# Mutations in an antibody Fv designed against a Treponema DUF7683 protein

The target was a DUF7683 domain-containing protein from Treponema, of which this sequence may represent a single domain. Its site comprised a short helical stretch, a tyrosine-rich loop and neighbouring strands.

Target sequence: MLERSITIFDNKTELLIKEIVITPNFSLLKKKYKEELNTDPLLYYEYEIKKDDVEFYKKLIDIDFEFDKYSYFLSCSEVK

Starting heavy and light chains: VH: EVKLLESGPGLVAPSESLSITCTISGFSPRTLGVSWIRQPPGKGLEWLGVIATPRLILFNSLFKSRLSITRDNSKSQVFLEMDSLQTDDTAMYYCAKLQDPGGKTYWGQGTSVTVSS VL: EIVMTQSPKFMSTSIGDRVNITCKATQNVEKYVTWYQQKPGQSPQALIFLASKRYTGVPARFTGSGSGTDFTLTINNVKSEDLADYFCLQYLDSEHTFGSGTKLEIK

A model of the two together, with the target as the first chain:
Amino acid sequence: MLERSITIFDNKTELLIKEIVITPNFSLLKKKYKEELNTDPLLYYEYEIKKDDVEFYKKLIDIDFEFDKYSYFLSCSEVK
Amino acid sequence: EVKLLESGPGLVAPSESLSITCTISGFSPRTLGVSWIRQPPGKGLEWLGVIATPRLILFNSLFKSRLSITRDNSKSQVFLEMDSLQTDDTAMYYCAKLQDPGGKTYWGQGTSVTVSS
Amino acid sequence: EIVMTQSPKFMSTSIGDRVNITCKATQNVEKYVTWYQQKPGQSPQALIFLASKRYTGVPARFTGSGSGTDFTLTINNVKSEDLADYFCLQYLDSEHTFGSGTKLEIK
Repeated sequence: MLERSITIFDNKTELLIKEIVITPNFSLLKKKYKEELNTDPLLYYEYEIKKDDVEFYKKLIDIDFEFDKYSYFLSCSEVK
Repeated sequence: EVKLLESGPGLVAPSESLSITCTISGFSPRTLGVSWIRQPPGKGLEWLGVIATPRLILFNSLFKSRLSITRDNSKSQVFLEMDSLQTDDTAMYYCAKLQDPGGKTYWGQGTSVTVSS
Repeated sequence: EIVMTQSPKFMSTSIGDRVNITCKATQNVEKYVTWYQQKPGQSPQALIFLASKRYTGVPARFTGSGSGTDFTLTINNVKSEDLADYFCLQYLDSEHTFGSGTKLEIK
């Protein structure tokens, strides 16, 4: 079973500090990441969430992005 | 600029384990799906697996029971481990970034591994 | 596991010729095929992705075609620098597979 999340890392320590499970409609992800589909058709890889991506992700999750302190990634995990 | 470099043991005795390190520069290891590929002498390419995320690691089903792929983001390194090597595991081993649409793929130069008594 | 059967295994050709290399998949892989070139003593380099799209810097004489199970790499106007091994790769899902390879020699 696959699970998608936003992973949040401290910029100084590079340690994972939080992981927030999301349940996005996959067709919305495919529209967002249409160029990445060319080489990652299942969107299995990690993609950094940058300032230009904030509007998309605020529709999925209620979070205040603090890019000066943290780095944020779309991630995918295998879960039993 | 993205660079990958493999470092391995060169020679391994039969039934022993192999450990190869892929050192990465020019991008964050967290945004890197690192694939492992090998090529036996005079033969074709074999896809071994990929670490797409820390918790999503995919393997060639023929090698799955012998392979482990892990990542250390603090060192910008990805590791391939293979158990129970035999002489037909002799090959050039590559790490590569294959998920850059429209750009290019990035391959290490390869590291040669010989399995011999 | 999706098997990619590549043919021919070996081809000898002349400069200026047109060469076709094929891959056949045991299952529908849609358009998710990459073609690689490996020159002697070098790591592989990608030529084509999504069955037909050239990577940046790849000469126009390399073209890819096909979808589903049948894929072709065409090299028009073969040049001496095209001496290499060529491989297809399917990447539709979680287990990727290379074709068996084609060695191209130039007379």

Residues are numbered sequentially along each chain, and binder residues are marked heavy-chain or light-chain. All structures and changes in binding were computed rather than measured.

## Heavy-chain leucine 56 to proline and light-chain tyrosine 91 to tryptophan

Heavy-chain Leu56, in CDR-H2, lay against target Tyr44 and Cys76. Light-chain Tyr91, in CDR-L3, hydrogen-bonded to the backbone of target Asn38 and touched Thr39 and Pro41. With both replaced, predicted binding suffered severely. The variant could not be placed reliably, and either mutation may have been responsible.

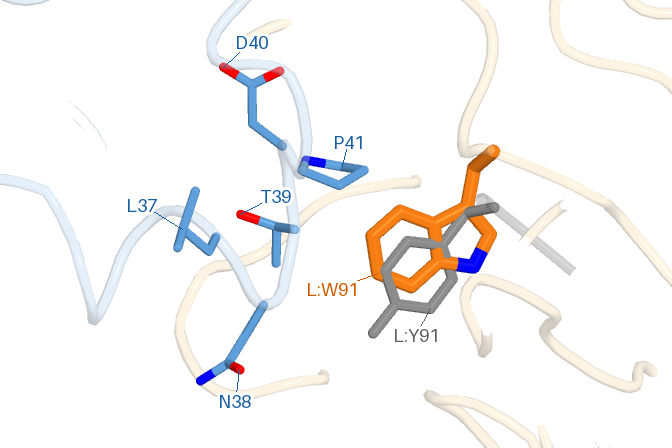
Light-chain tyrosine 91 to tryptophan beside target Asn38, Thr39 and Pro41, with the old side chain gray, the new orange and the target blue. Each close-up shows one of several predicted models, with close polar atoms joined by dashes; the text follows the consensus of the predictions, so the two can differ.

## Heavy-chain leucine 98 to proline

Heavy-chain Leu98, in CDR-H3, had no consistent target contact. The computed verdict on proline was a gain, and the mutation was carried forward. Its ring met target Tyr45, although a salt bridge between heavy-chain Arg71 and target Glu46 disappeared. Proline often stacks well on aromatic rings and may also have stiffened the loop.

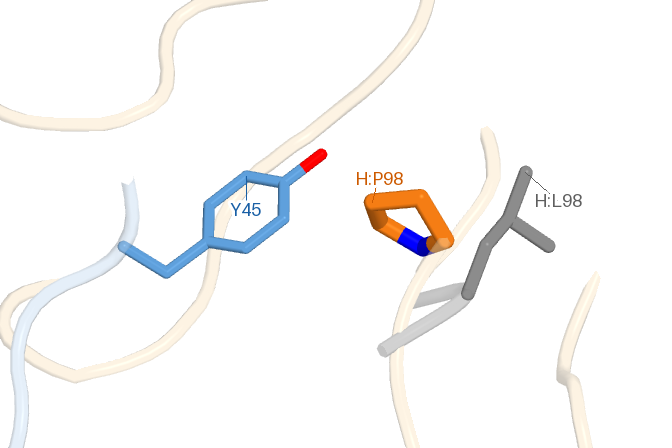
Heavy-chain leucine 98 to proline beside target Tyr45.

## Heavy-chain leucine 56 to lysine

Here the leucine resting on target Tyr44 and Cys76 was changed alone. Compared with the best design so far, the variant showed a large loss of predicted affinity. No dependable pose emerged, suggesting that this nonpolar patch tolerated a charged side chain poorly.

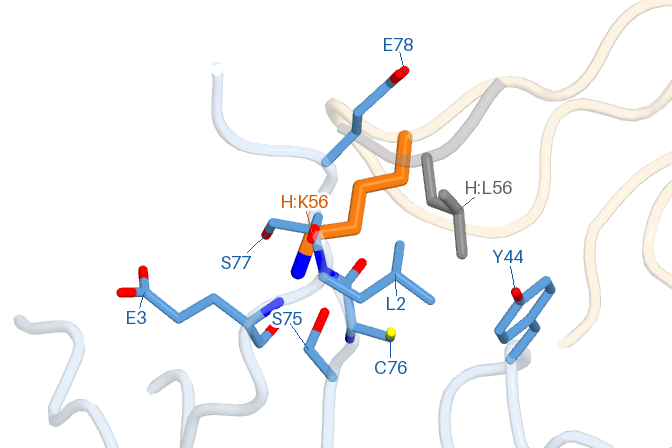
Heavy-chain leucine 56 to lysine, laid onto the earlier pose, near target Tyr44 and Cys76.

## Heavy-chain proline 101 to threonine; light-chain tyrosine 32 to lysine, phenylalanine 49 to tyrosine and aspartate 93 to phenylalanine

Heavy-chain Pro101 lay against target Glu35 and Glu36. Light-chain Tyr32 touched target Pro41, Phe49 covered Asn38 and Thr39, and Asp93 grazed Leu42. Modelled binding was judged worse. The light-chain replacements kept the same partners, while the threonine made only glancing contact. Losing an aromatic ring against target Pro41 may have mattered, but no mutation was isolated.

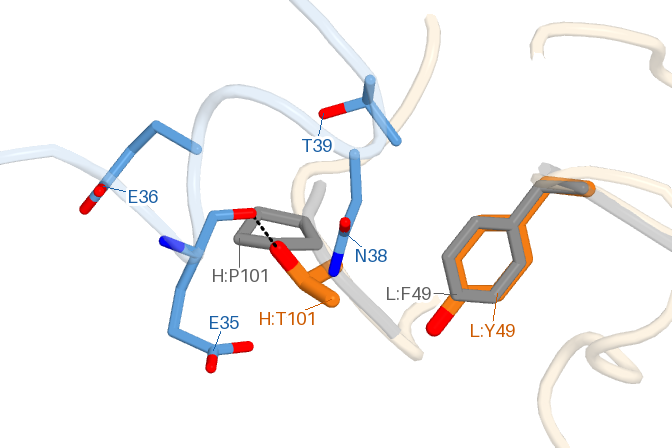
Heavy-chain proline 101 to threonine and light-chain phenylalanine 49 to tyrosine near target Glu35, Glu36, Asn38 and Thr39.

## Heavy-chain threonine 53 to serine

Heavy-chain Thr53, in CDR-H2, touched target Tyr45, Glu46 and Cys76 and hydrogen-bonded to the Cys76 backbone. Predicted binding was impaired. Serine kept the hydrogen bond but packed only against Glu46, so the threonine methyl group probably filled useful space. The heavy-chain Arg71 salt bridge returned without compensating.

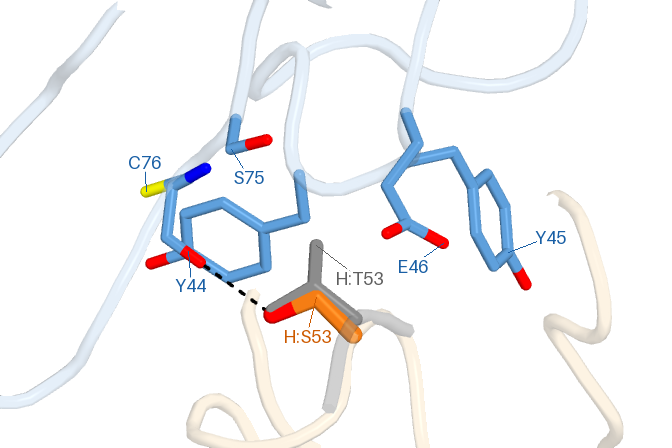
Heavy-chain threonine 53 to serine near target Tyr45, Glu46 and Cys76.

## Heavy-chain arginine 30 to tyrosine and arginine 55 to tyrosine

Heavy-chain Arg30, in CDR-H1, rested on target Phe9. Heavy-chain Arg55, in CDR-H2, formed a salt bridge with target Glu19, a hydrogen bond to Ser77 and a backbone bond with Glu78. With two tyrosines, computed binding suffered. The first reached target Phe9, Glu14 and Phe73, but the second lost the bonds to Glu19 and Ser77, which plausibly outweighed the added packing.

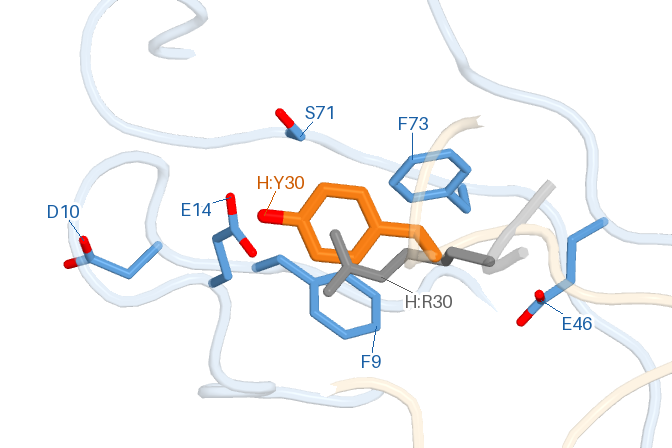
Heavy-chain arginine 30 to tyrosine near target Phe9, Glu14 and Phe73.

## Heavy-chain aspartate 100 to proline and light-chain leucine 50 to isoleucine

Heavy-chain Asp100 only brushed target Thr39, while light-chain Leu50, in CDR-L2, lay against Asn38. The predicted effect was essentially neutral, and the pair was not adopted. Both replacements reproduced the old contacts, and gains and losses elsewhere apparently balanced.

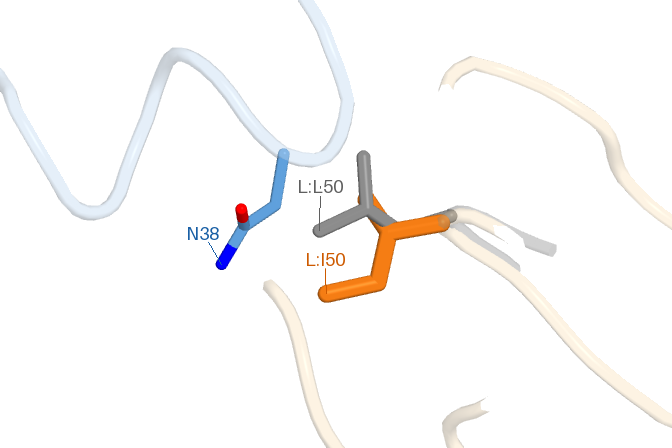
Light-chain leucine 50 to isoleucine beside target Asn38.

## Heavy-chain aspartate 100 to proline and glycine 103 to asparagine; light-chain leucine 50 to isoleucine and leucine 92 to arginine

The preceding pair was combined with mutations at heavy-chain Gly103, which had no stable contact, and light-chain Leu92, which grazed target Pro41 and Leu42. Relative to the best design so far, predicted affinity rose, and all four were retained. None made a new contact, although heavy-chain Arg71 again paired with target Glu46. The two additions presumably contributed, perhaps through loop shape or attraction to an acidic site, but the contacts did not explain the gain.

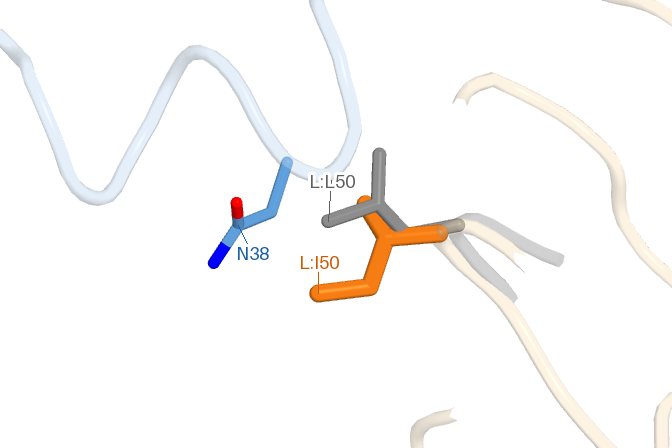
Light-chain leucine 50 to isoleucine, in this combination, beside target Asn38.

## Light-chain phenylalanine 49 to tryptophan

This framework phenylalanine covered target Asn38 and Thr39. The variant's modelled binding was judged poorer. Tryptophan kept both partners and light-chain Lys31 gained a hydrogen bond to Asn38, but light-chain Tyr91 no longer packed against that residue. The larger ring may have crowded the helix.

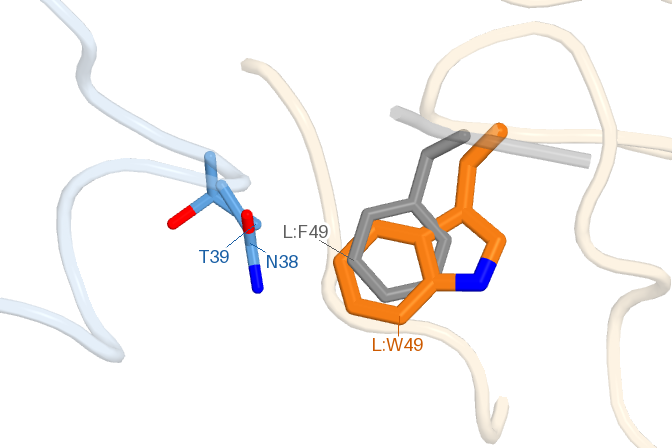
Light-chain phenylalanine 49 to tryptophan beside target Asn38 and Thr39.

## Heavy-chain proline 101 to lysine and light-chain serine 94 to glycine

Heavy-chain Pro101 now lacked a consistent contact, and light-chain Ser94 skimmed target Leu42 and Tyr44. Predicted binding was improved, and both mutations were kept. Neither added a contact, but heavy-chain Pro100 settled against target Thr39. The benefit was probably indirect, through loop adjustment or added positive charge.

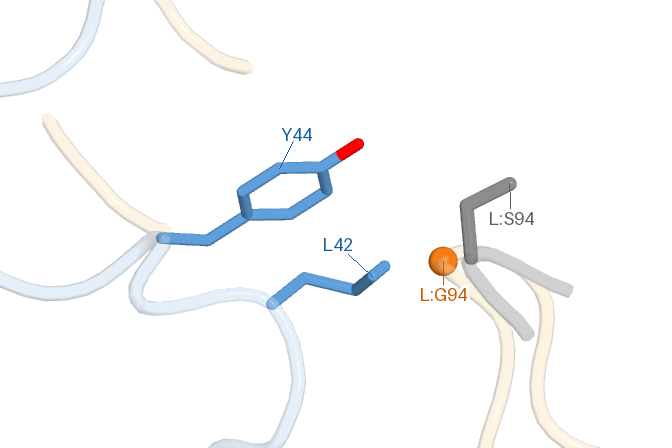
Light-chain serine 94 to glycine near target Leu42 and Tyr44.

## Heavy-chain proline 98 to leucine and light-chain arginine 92 to leucine

These reversions removed the proline on target Tyr45 and the arginine lying loosely beside Pro41 and Leu42. Computed binding suffered. The light-chain leucine remained peripheral, while the heavy-chain leucine lost Tyr45. Heavy-chain Gln99 exchanged its hydrogen bond to target Tyr47 for bonds to the Thr39 and Asp40 backbone, consistent with the proline having organised CDR-H3.

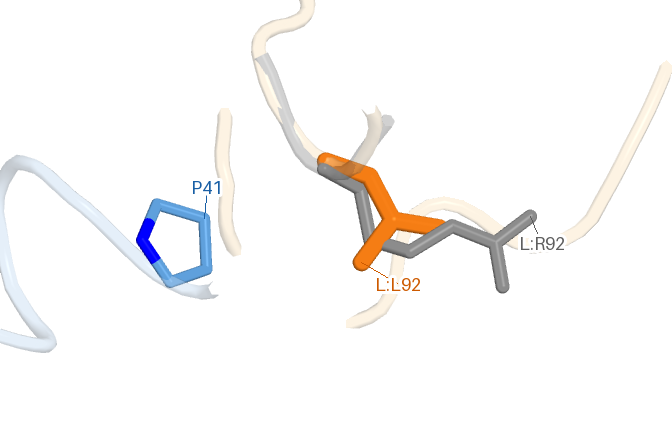
Light-chain arginine 92 to leucine near target Pro41.

## Heavy-chain leucine 32 to isoleucine and proline 98 to asparagine; light-chain lysine 31 to proline and tyrosine 91 to arginine

Heavy-chain Leu32 grazed target Glu46, and heavy-chain Pro98 met Tyr45. Light-chain Lys31 had no lasting contact, whereas light-chain Tyr91 spanned target Asn38, Thr39 and Pro41. The predicted result was a large loss. The asparagine kept Tyr45 and hydrogen-bonded to it, but the arginine engaged only Thr39, and the other two replacements made no steady contact. Removal of the broad tyrosine ring was a plausible cause, though not an isolated one.

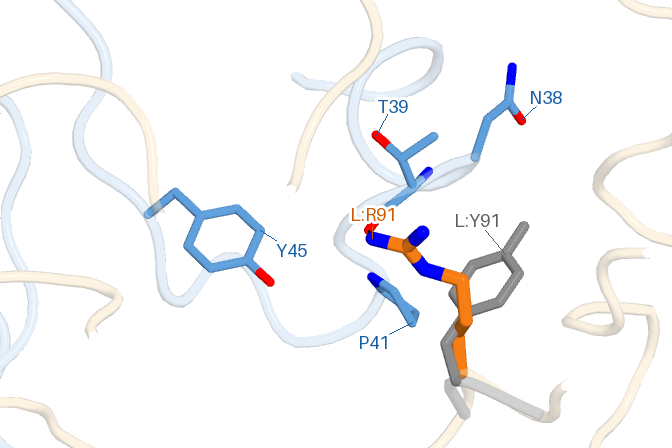
Light-chain tyrosine 91 to arginine near target Asn38, Thr39 and Pro41.

## Heavy-chain proline 98 to isoleucine

The proline against target Tyr45 was next replaced alone. Compared with the best design so far, predicted affinity fell. Isoleucine touched target Thr39 instead, and heavy-chain Gln99 lost both Tyr45 and Tyr47. As with leucine, hydrophobicity apparently could not substitute for the backbone constraint of proline.

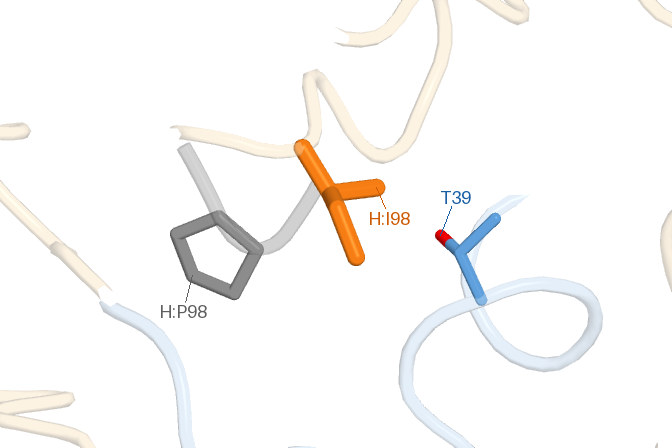
Heavy-chain proline 98 to isoleucine beside target Thr39, with the old binder laid onto the new pose.

## Heavy-chain proline 29 to arginine

Heavy-chain Pro29, in CDR-H1, had no regular target partner. Modelled binding was judged about equivalent, and the proline stayed. Arginine formed a salt bridge with target Glu14, but such a pair at the edge of an interface may barely repay the cost of shedding water.

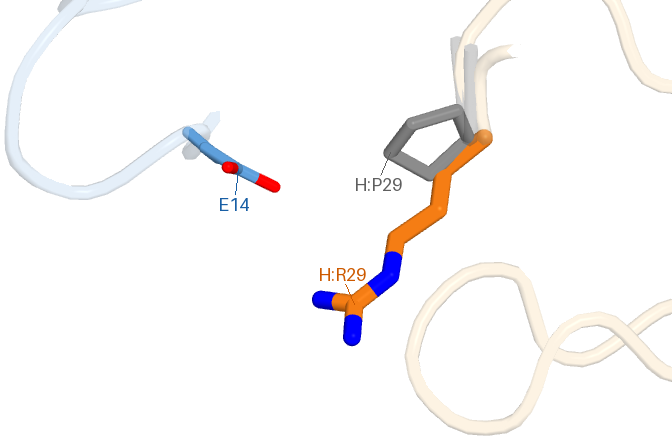
Heavy-chain proline 29 to arginine beside target Glu14.

## Heavy-chain arginine 55 to serine

This mutation altered only the arginine bonded to target Glu19, Ser77 and Glu78. Predicted binding was weakened. Serine preserved the backbone bond to Glu78 and still touched Ser77, but, like tyrosine, lost the salt bridge and the Ser77 hydrogen bond. Arginine's reach and charge therefore appeared important.

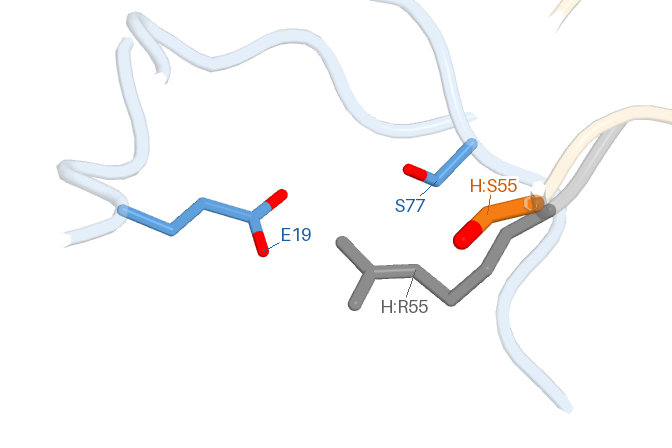
Heavy-chain arginine 55 to serine near target Glu19 and Ser77.

## Heavy-chain threonine 31 to serine, glutamine 99 to asparagine and proline 100 to aspartate; light-chain isoleucine 50 to leucine

Heavy-chain Thr31 touched target Phe73, Gln99 engaged Tyr45 and Tyr47, and Pro100 met Thr39. Light-chain Ile50 lay against target Asn38. Computed binding declined. The leucine kept Asn38, but all three heavy-chain replacements lost their partners. The shorter serine and asparagine probably could not reach, although individual contributions were unresolved.

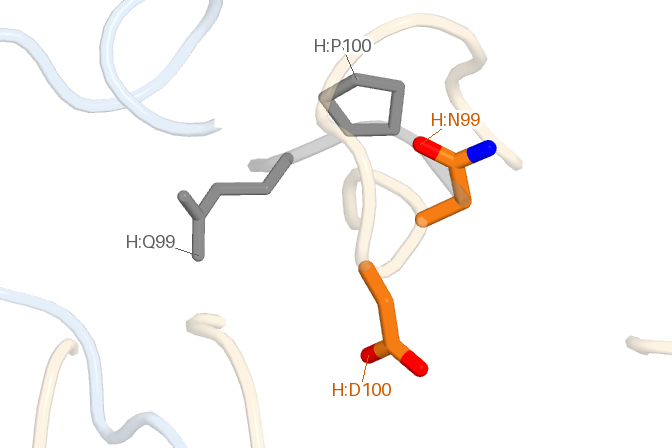
Heavy-chain glutamine 99 to asparagine and proline 100 to aspartate, with the old binder laid onto the new pose and no target residue close enough to draw.

## Heavy-chain arginine 55 to glutamate and light-chain tyrosine 32 to glycine

Heavy-chain Arg55 paired with target Glu19, and light-chain Tyr32, in CDR-L1, rested on Pro41. The prediction was a severe loss. No trustworthy pose was obtained. Glutamate would be expected to repel Glu19 and glycine to leave Pro41 uncovered, and either could have contributed.

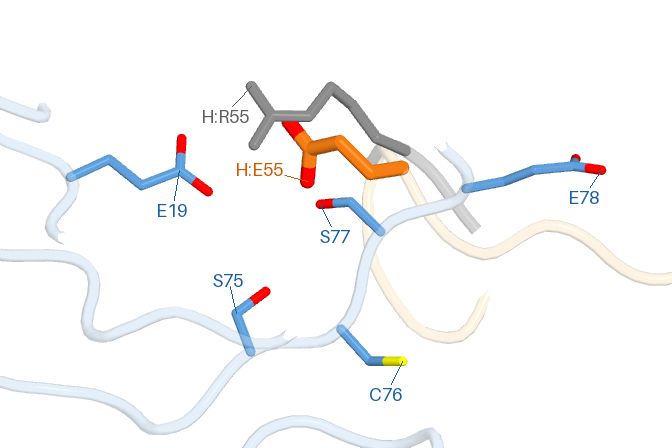
Heavy-chain arginine 55 to glutamate, laid onto the earlier pose, near target Glu19, Ser77 and Glu78.

## The final design and the preferences of the site

The best design overall carried heavy-chain Pro98, Pro100, Lys101 and Asn103 with light-chain Ile50, Arg92 and Gly94. It was predicted to bind far better than the starting design, with a confidently modelled interface.

Final sequences: VH: EVKLLESGPGLVAPSESLSITCTISGFSPRTLGVSWIRQPPGKGLEWLGVIATPRLILFNSLFKSRLSITRDNSKSQVFLEMDSLQTDDTAMYYCAKPQPKGNKTYWGQGTSVTVSS VL: EIVMTQSPKFMSTSIGDRVNITCKATQNVEKYVTWYQQKPGQSPQALIFIASKRYTGVPARFTGSGSGTDFTLTINNVKSEDLADYFCLQYRDGEHTFGSGTKLEIK

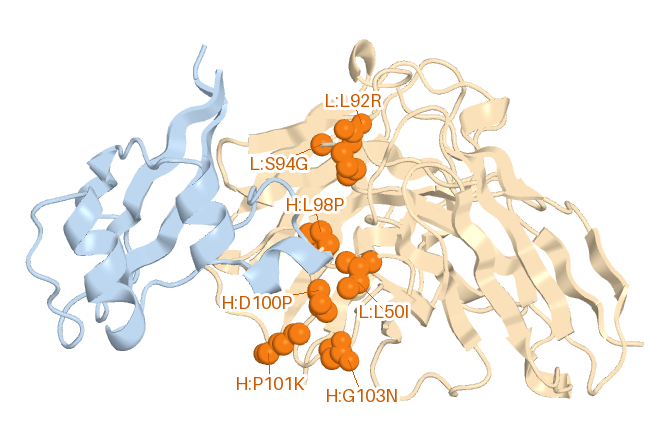
The final complex, with the target pale blue, the binder pale orange and side chains that differ from the start as orange spheres.

The predictions favored close packing around the target's tyrosine loop, with heavy-chain Leu56 against Tyr44 and Cys76, Thr53 supplying both a hydroxyl and a methyl group, and Pro98 against Tyr45. Heavy-chain Arg55 best suited target Glu19 and Ser77. Variants with multiple mutations supported, less directly, heavy-chain Gln99 reaching target Tyr47 and light-chain Tyr32 and Tyr91 covering Pro41 and the adjoining helix.

The predictions disfavored lysine at heavy-chain 56, loss of the positive charge at heavy-chain 55, aliphatic replacements for heavy-chain Pro98, and rings bulkier than phenylalanine at light-chain 49. Additional contacts were not sufficient in themselves, since salt bridges to target Glu14 and Glu46 did not reliably accompany better predicted binding.